# Reading a nanobody interface with a DUF559 protein

The target is a DUF559 domain-containing protein from *Aeromonas*.

Target sequence: MRTHPFARRMRREATLAEQKLWLQLRDRRLAGVKFRRQMPIGPYIVDFISLEQRLIIEVDGSQHNEPAGRQHDGARTAYLNQQGFRVIRVWNNDVLSRMEAVLELLLLSLR

Starting nanobody, numbered sequentially along the chain: EVQLVESGGGLVQPGGSLTLSCAASGFTFSRYPMAWYRQAPGKKRELVAGISLIGWTEYMDSVKGRFTISRDNAKNSVYLQMNSLRAEDTAVYYCATDRRNPYTLYFPESDMDLWGQGTLVTVSS

Every structure here, and every gain, loss or tie, is computed rather than measured.

## CDR2 and the target's helical face

The first step changes binder threonine 57 to arginine and leucine 105 to isoleucine. Thr57 makes a backbone hydrogen bond to target Arg98, while binder Leu105, in CDR3, rests against target Asp94, Ala101, Val102 and Leu105. We want a binder at least as good as the start: does this one clear that bar? No, it is predicted to fall short. It has no reliable modelled placement, and neither substitution can be blamed alone.

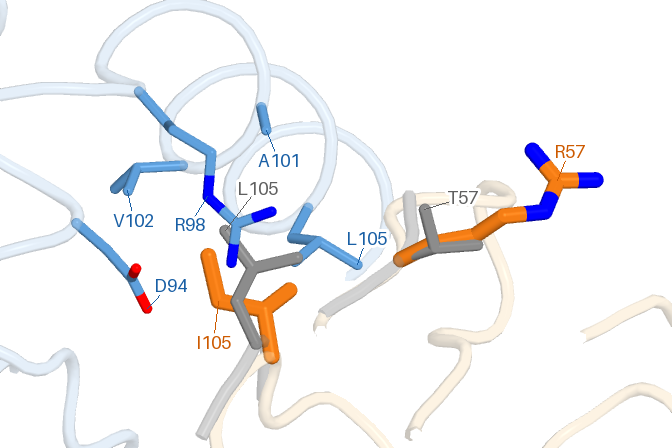
Binder threonine 57 to arginine and leucine 105 to isoleucine on the earlier pose, with old side chains gray, new ones orange, and target residues including Arg98 and Leu105 blue. Dashes in these pictures mark polar contacts in a single prediction; the text goes by what most predictions agree on, which may be fewer bonds.

Now take binder isoleucine 54 to glutamate. Ile54 lies against target Ala101, Glu104 and Leu105. Is this a stronger binder than the current lead, still the starting design? No, it is predicted to be weaker. Its pose is uncertain, but a carboxylate probably suits neither the nonpolar patch nor the nearby Glu104.

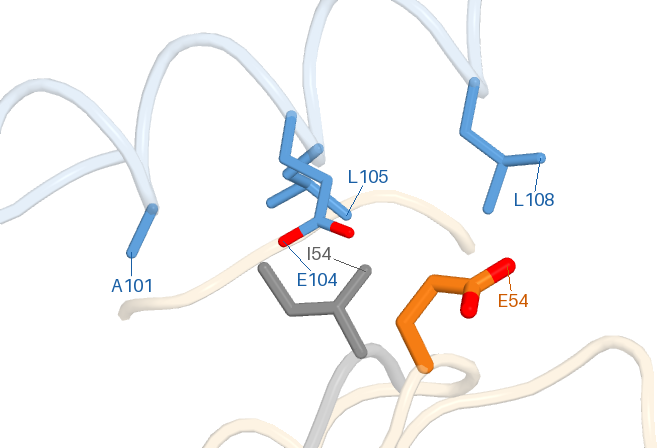
Binder isoleucine 54 to glutamate, beside target Ala101, Glu104 and Leu105.

Next door, binder Leu53 only grazes target Leu105 and Leu108. True or false: changing leucine 53 to phenylalanine strengthens binding? False; predicted binding gets weaker. No dependable pose emerges, and the ring may be too bulky here.

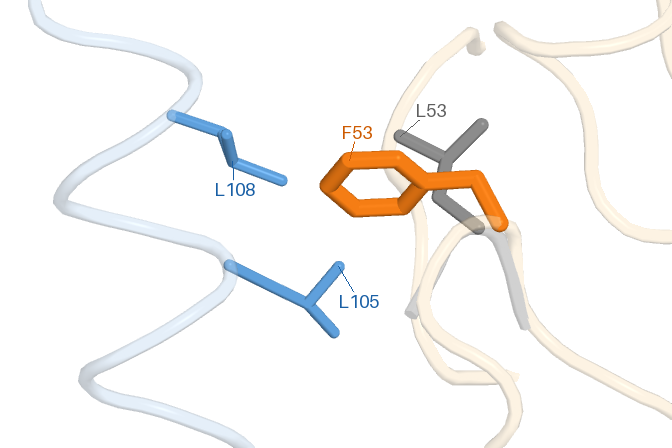
Binder leucine 53 to phenylalanine, overlaid on the earlier pose near target Leu105 and Leu108.

At that same glancing contact, does leucine 53 to isoleucine favor binding or disfavor it? Neither, the prediction suggests, so Leu53 stays. Ile53 sits more snugly against target Leu105 and Leu108, but either aliphatic shape seems to serve.

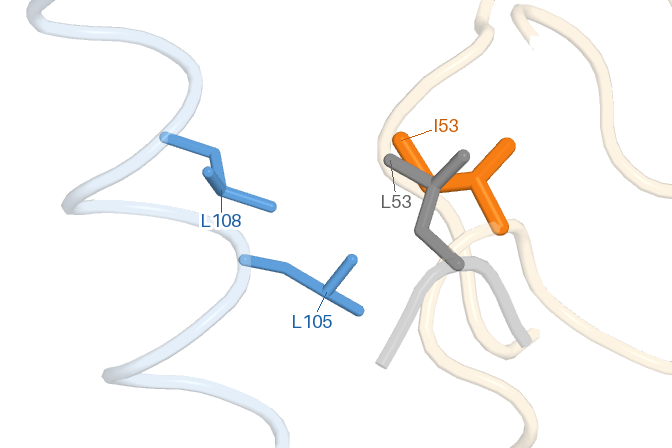
Binder leucine 53 to isoleucine, with target Leu105 and Leu108.

Return to the patch of target Ala101, Glu104 and Leu105, and change binder isoleucine 54 to histidine. Does the variant retain, exceed or fall short of the current lead's binding? It is predicted to fall short, with no clear placement. Histidine and glutamate are both more polar than isoleucine, which suggests that nonpolar packing matters here.

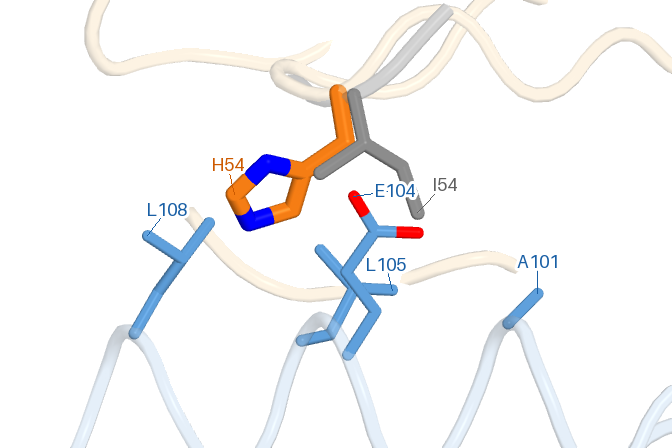
Binder isoleucine 54 to histidine, overlaid on the earlier pose near target Ala101, Glu104 and Leu105.

This step pairs binder threonine 57 to alanine with asparagine 101 to aspartate. Thr57 has its backbone bond to target Arg98, and Asn101 brushes target Arg89. Would you expect an improvement on the current lead? No, the prediction is a step backward, and the pose is unresolved. Alanine could still make a backbone bond, so the contacts offer no clear explanation.

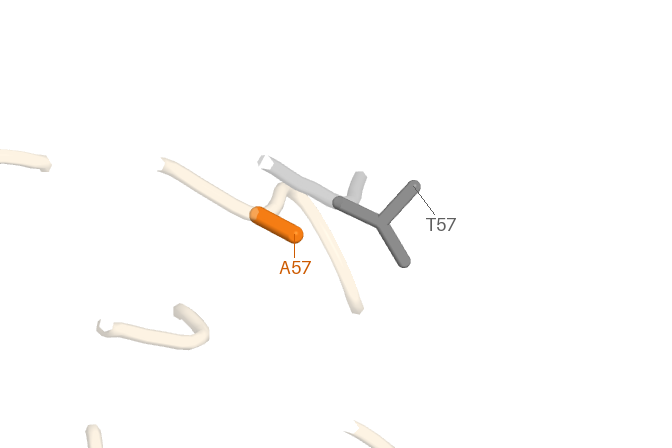
Binder threonine 57 to alanine, with no target residue near enough to draw.

## CDR3 and its neighbors across the strands and helix

Consider binder arginine 100 to lysine, at a position with no lasting target contact. Does it at least match the current lead? Yes, and it is predicted to surpass it by far. Lys100 is carried forward.

The lysine makes no steady contact either, but things change elsewhere. Binder Glu58 now lies against target Trp91 and forms a salt bridge with target Arg98, while approaching the like-charged target Asp94. Binder Leu105 leaves target Asp94, Ala101 and Val102. The benefit is presumably indirect, perhaps through the way CDR3 settles.

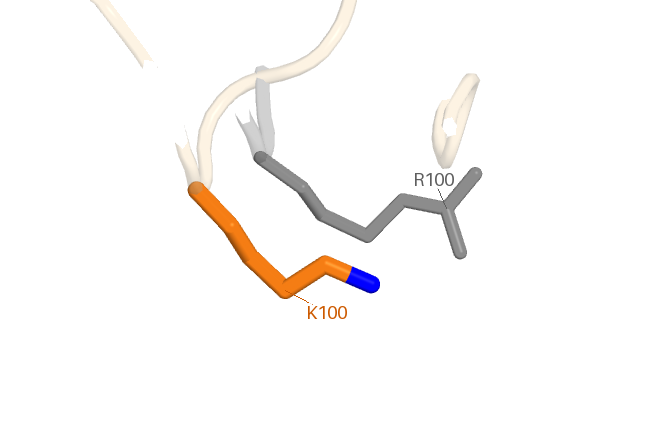
Binder arginine 100 to lysine, with no target residue within drawing range.

With Lys100 in place, change binder leucine 53 to phenylalanine and asparagine 101 to leucine. Leu53 skims target Leu105 and Leu108, and Asn101 skims target Val87, Ile88 and Arg89. Is this a stronger binder? No, it is predicted to be far weaker, and cannot be placed reliably. Phenylalanine was unfavorable alone and may be again, but the new leucine's share is unknown.

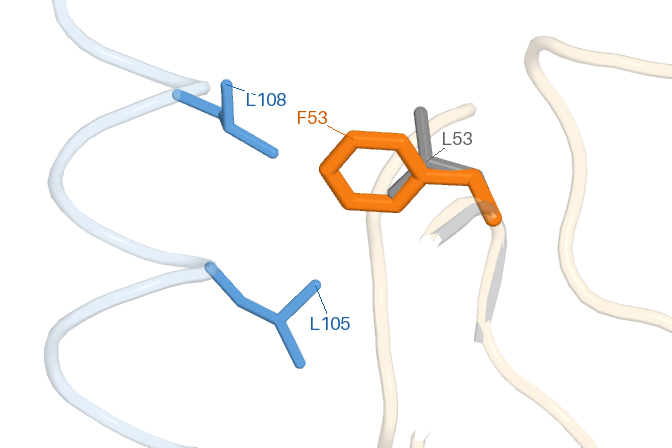
Binder leucine 53 to phenylalanine, laid onto the earlier pose beside target Leu105 and Leu108.

Binder Tyr106 hydrogen-bonds to target Asp60 and nestles against target Asp60, Arg89 and Trp91. True or false: tyrosine 106 to arginine strengthens binding? False; predicted binding drops sharply.

Arg106 still touches target Trp91 and forms a salt bridge with target Asp94, but sits near the positive target Arg98. The pose shifts, trading contacts elsewhere: binder Ile54, for instance, gains target Ala101 and loses target Leu108. A new salt bridge apparently cannot replace the fit of tyrosine's ring and hydroxyl.

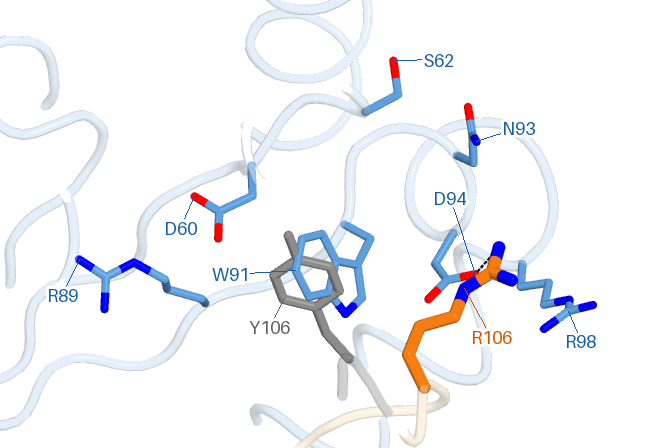
Binder tyrosine 106 to arginine, among target Asp60, Arg89, Trp91, Asp94 and Arg98.

Binder Tyr103 leans on target Leu108 and Ser109. Does tyrosine 103 to aspartate favor binding or disfavor it? It strongly disfavors it in the prediction. No trustworthy pose results, probably because a short, charged side chain cannot cover a leucine as a ring does.

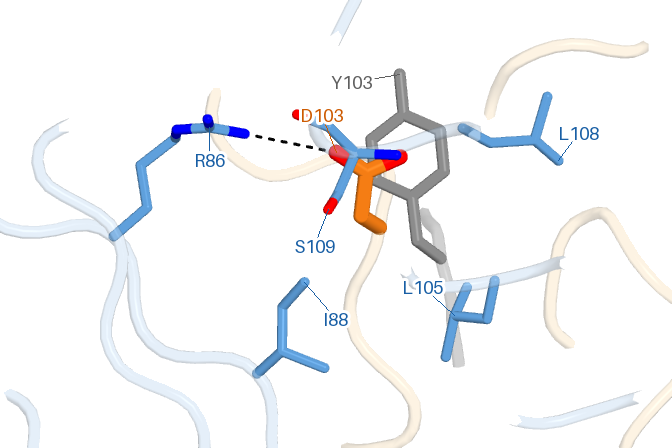
Binder tyrosine 103 to aspartate, near target Ile88, Leu105, Leu108 and Ser109.

## Around target Trp91, Asp94 and the adjoining helix

Now combine binder glutamate 58 to glutamine with proline 108 to serine. Glu58 touches target Trp91 and pairs with target Arg98, close to target Asp94; Pro108 has no stable contact. Does the variant retain, exceed or fall short of the current lead's binding? It is predicted to exceed it, and both substitutions are kept.

Gln58 hydrogen-bonds to both Asp94 and Arg98, while Ser108 finds no steady partner. Binder Trp56 and Leu105 gain contact with target Leu105, binder Tyr106 adds a backbone bond to target Trp91, and binder Asp111 loses its salt bridge to target Arg89. A neutral amide plausibly relieves repulsion from Asp94, though the serine may also contribute.

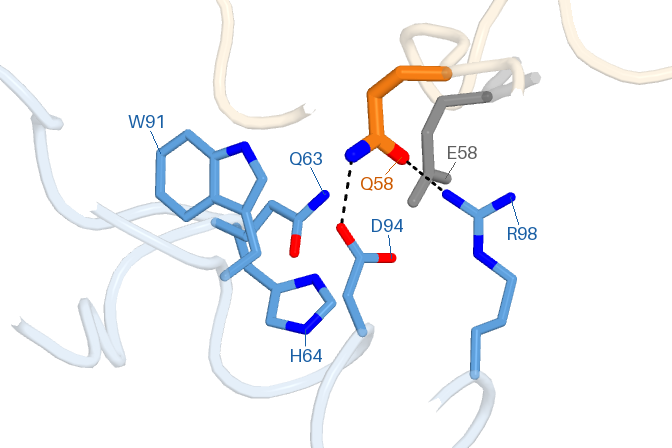
Binder glutamate 58 to glutamine, with target Trp91, Asp94 and Arg98.

From this lead, change binder asparagine 101 to tyrosine and tyrosine 103 to proline. Asn101 just reaches target Val87, and Tyr103 covers target Leu105, Leu108 and Ser109. Would you call this an improvement? No, it is predicted to be a long step backward, without a settled pose. Proline removes the aromatic ring and may distort the loop, but the two substitutions cannot be separated.

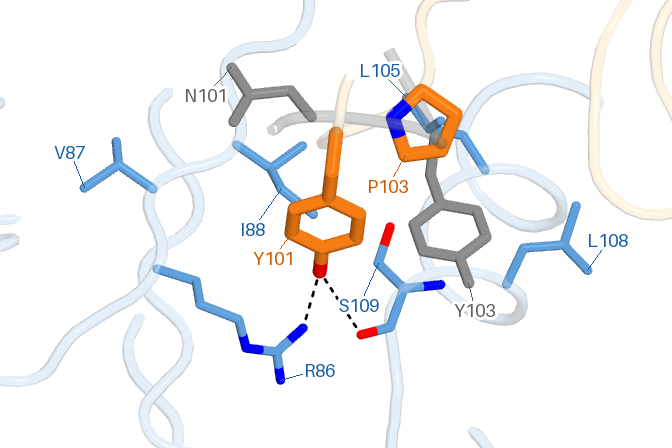
Binder asparagine 101 to tyrosine and tyrosine 103 to proline, near target Val87, Leu108 and Ser109.

Binder Leu105 now touches only the target's own Leu105. Is leucine 105 to glycine at least as good as the current lead? No, it is predicted to fall far short. The placement becomes uncertain; glycine probably both removes packing and loosens CDR3.

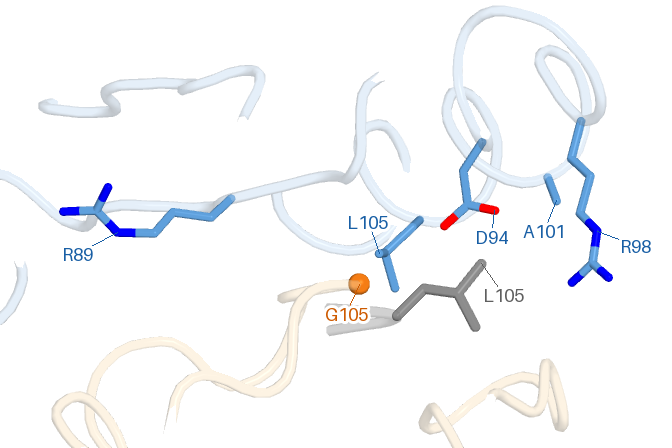
Binder leucine 105 to glycine, with target Asp94, Ala101 and Leu105.

Binder Trp56 spreads over target Glu100, Ala101 and Leu105, and hydrogen-bonds to target Glu104. Does tryptophan 56 to arginine make a stronger binder? No, a far weaker one is predicted, with no convincing pose. Despite the nearby acids, this surface seems to prefer a broad ring to a flexible cation.

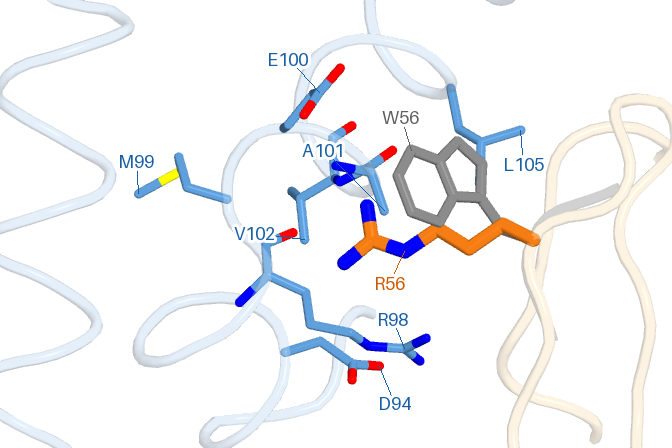
Binder tryptophan 56 to arginine, overlaid on the earlier pose near target Glu100, Ala101 and Leu105.

Next come binder leucine 105 to asparagine and tyrosine 106 to tryptophan. The leucine meets target Leu105; the tyrosine contacts target Asp60, Arg89, Val90 and Trp91, with hydrogen bonds to the first and last. True or false: the pair strengthens binding? False; predicted binding is much weaker, and the pose is undefined. Lost nonpolar contact, a missing hydroxyl or an oversized ring could each be responsible.

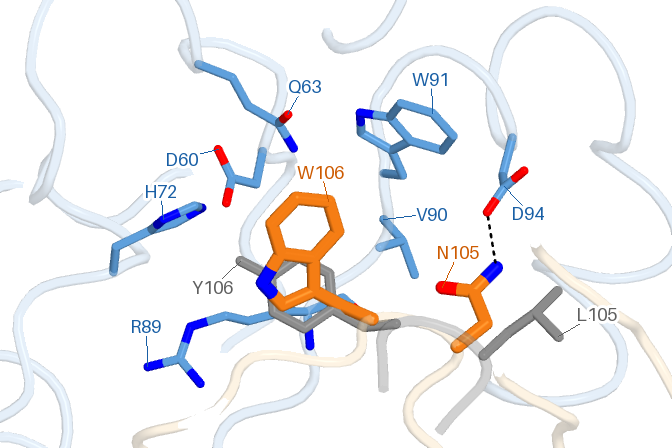
Binder leucine 105 to asparagine and tyrosine 106 to tryptophan, near target Asp60, Arg89 and Trp91.

Binder Thr104 lightly touches target Leu105, and binder Ser108 has no regular partner. Does threonine 104 to isoleucine, together with serine 108 to asparagine, favor binding or disfavor it? The pair is predicted to disfavor it heavily, leaving no reliable pose. Such sparse contacts do not explain the loss, though loop shape might.

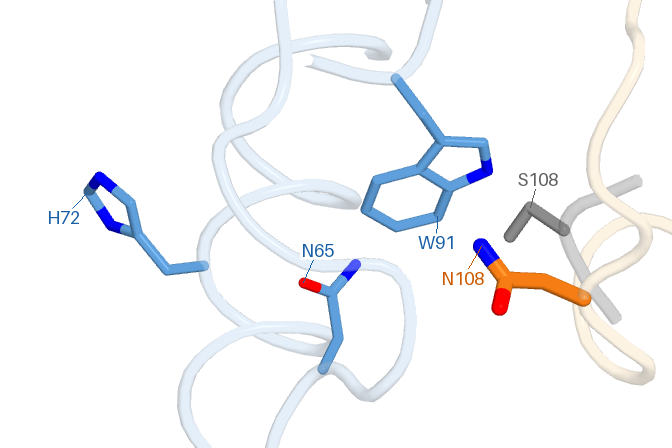
Binder serine 108 to asparagine, with target Asn65, His72 and Trp91.

Binder Gln58 hydrogen-bonds to target Asp94 and Arg98. With glutamine 58 to aspartate, does binding match, exceed or fall short of the current lead's? It is predicted to fall short. Asp58 forms a salt bridge with Arg98 but returns a negative charge to Asp94's side, and binder Trp56 loses target Leu105. This supports the idea that a neutral amide suits the spot better than an acid.

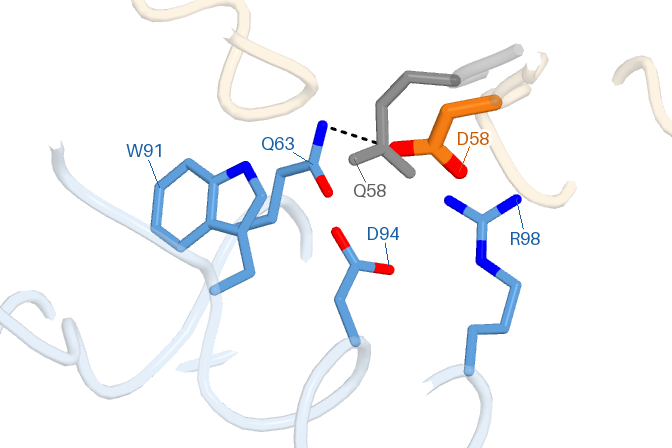
Binder glutamine 58 to aspartate, beside target Trp91, Asp94 and Arg98.

## The whole interface

The best design carries arginine 100 to lysine, glutamate 58 to glutamine and proline 108 to serine. It is predicted to be far better than the start, with a confidently modelled interface.

Its sequence: EVQLVESGGGLVQPGGSLTLSCAASGFTFSRYPMAWYRQAPGKKRELVAGISLIGWTQYMDSVKGRFTISRDNAKNSVYLQMNSLRAEDTAVYYCATDRKNPYTLYFSESDMDLWGQGTLVTVSS

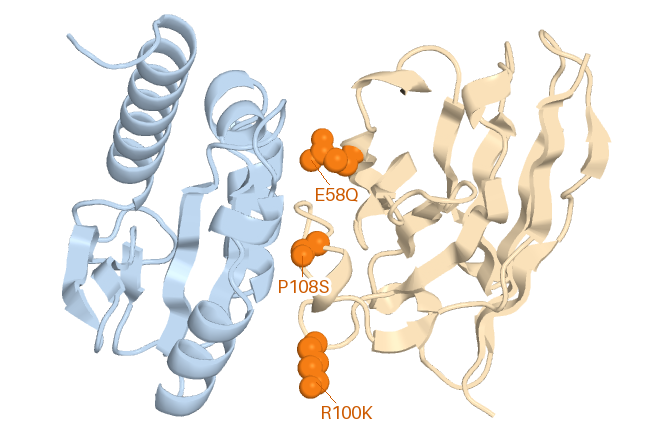
The final complex, with the target pale blue, the binder pale orange and side chains that differ from the start as orange spheres.

So what does this target want? Along its helix from Glu100 to Ser109, the predictions favor nonpolar and aromatic cover from binder Ile54, Trp56, Tyr103 and Leu105, with Ser52 alongside and leucine or isoleucine at 53. Against target Asp60 and Arg89 through Trp91, they favor binder Tyr106, which both packs and hydrogen-bonds. At target Asp94 and Arg98, they favor a neutral amide at binder position 58, beside the backbone bond from Thr57.

Away from direct contact, the predictions prefer lysine to arginine at binder position 100 and accept serine at 108. They disfavor a bulky ring at 53, polar replacements at 54, an acid at 58, glycine at 105, and trading the aromatic rings at 56, 103 or 106 for charges, even where a salt bridge looks within reach.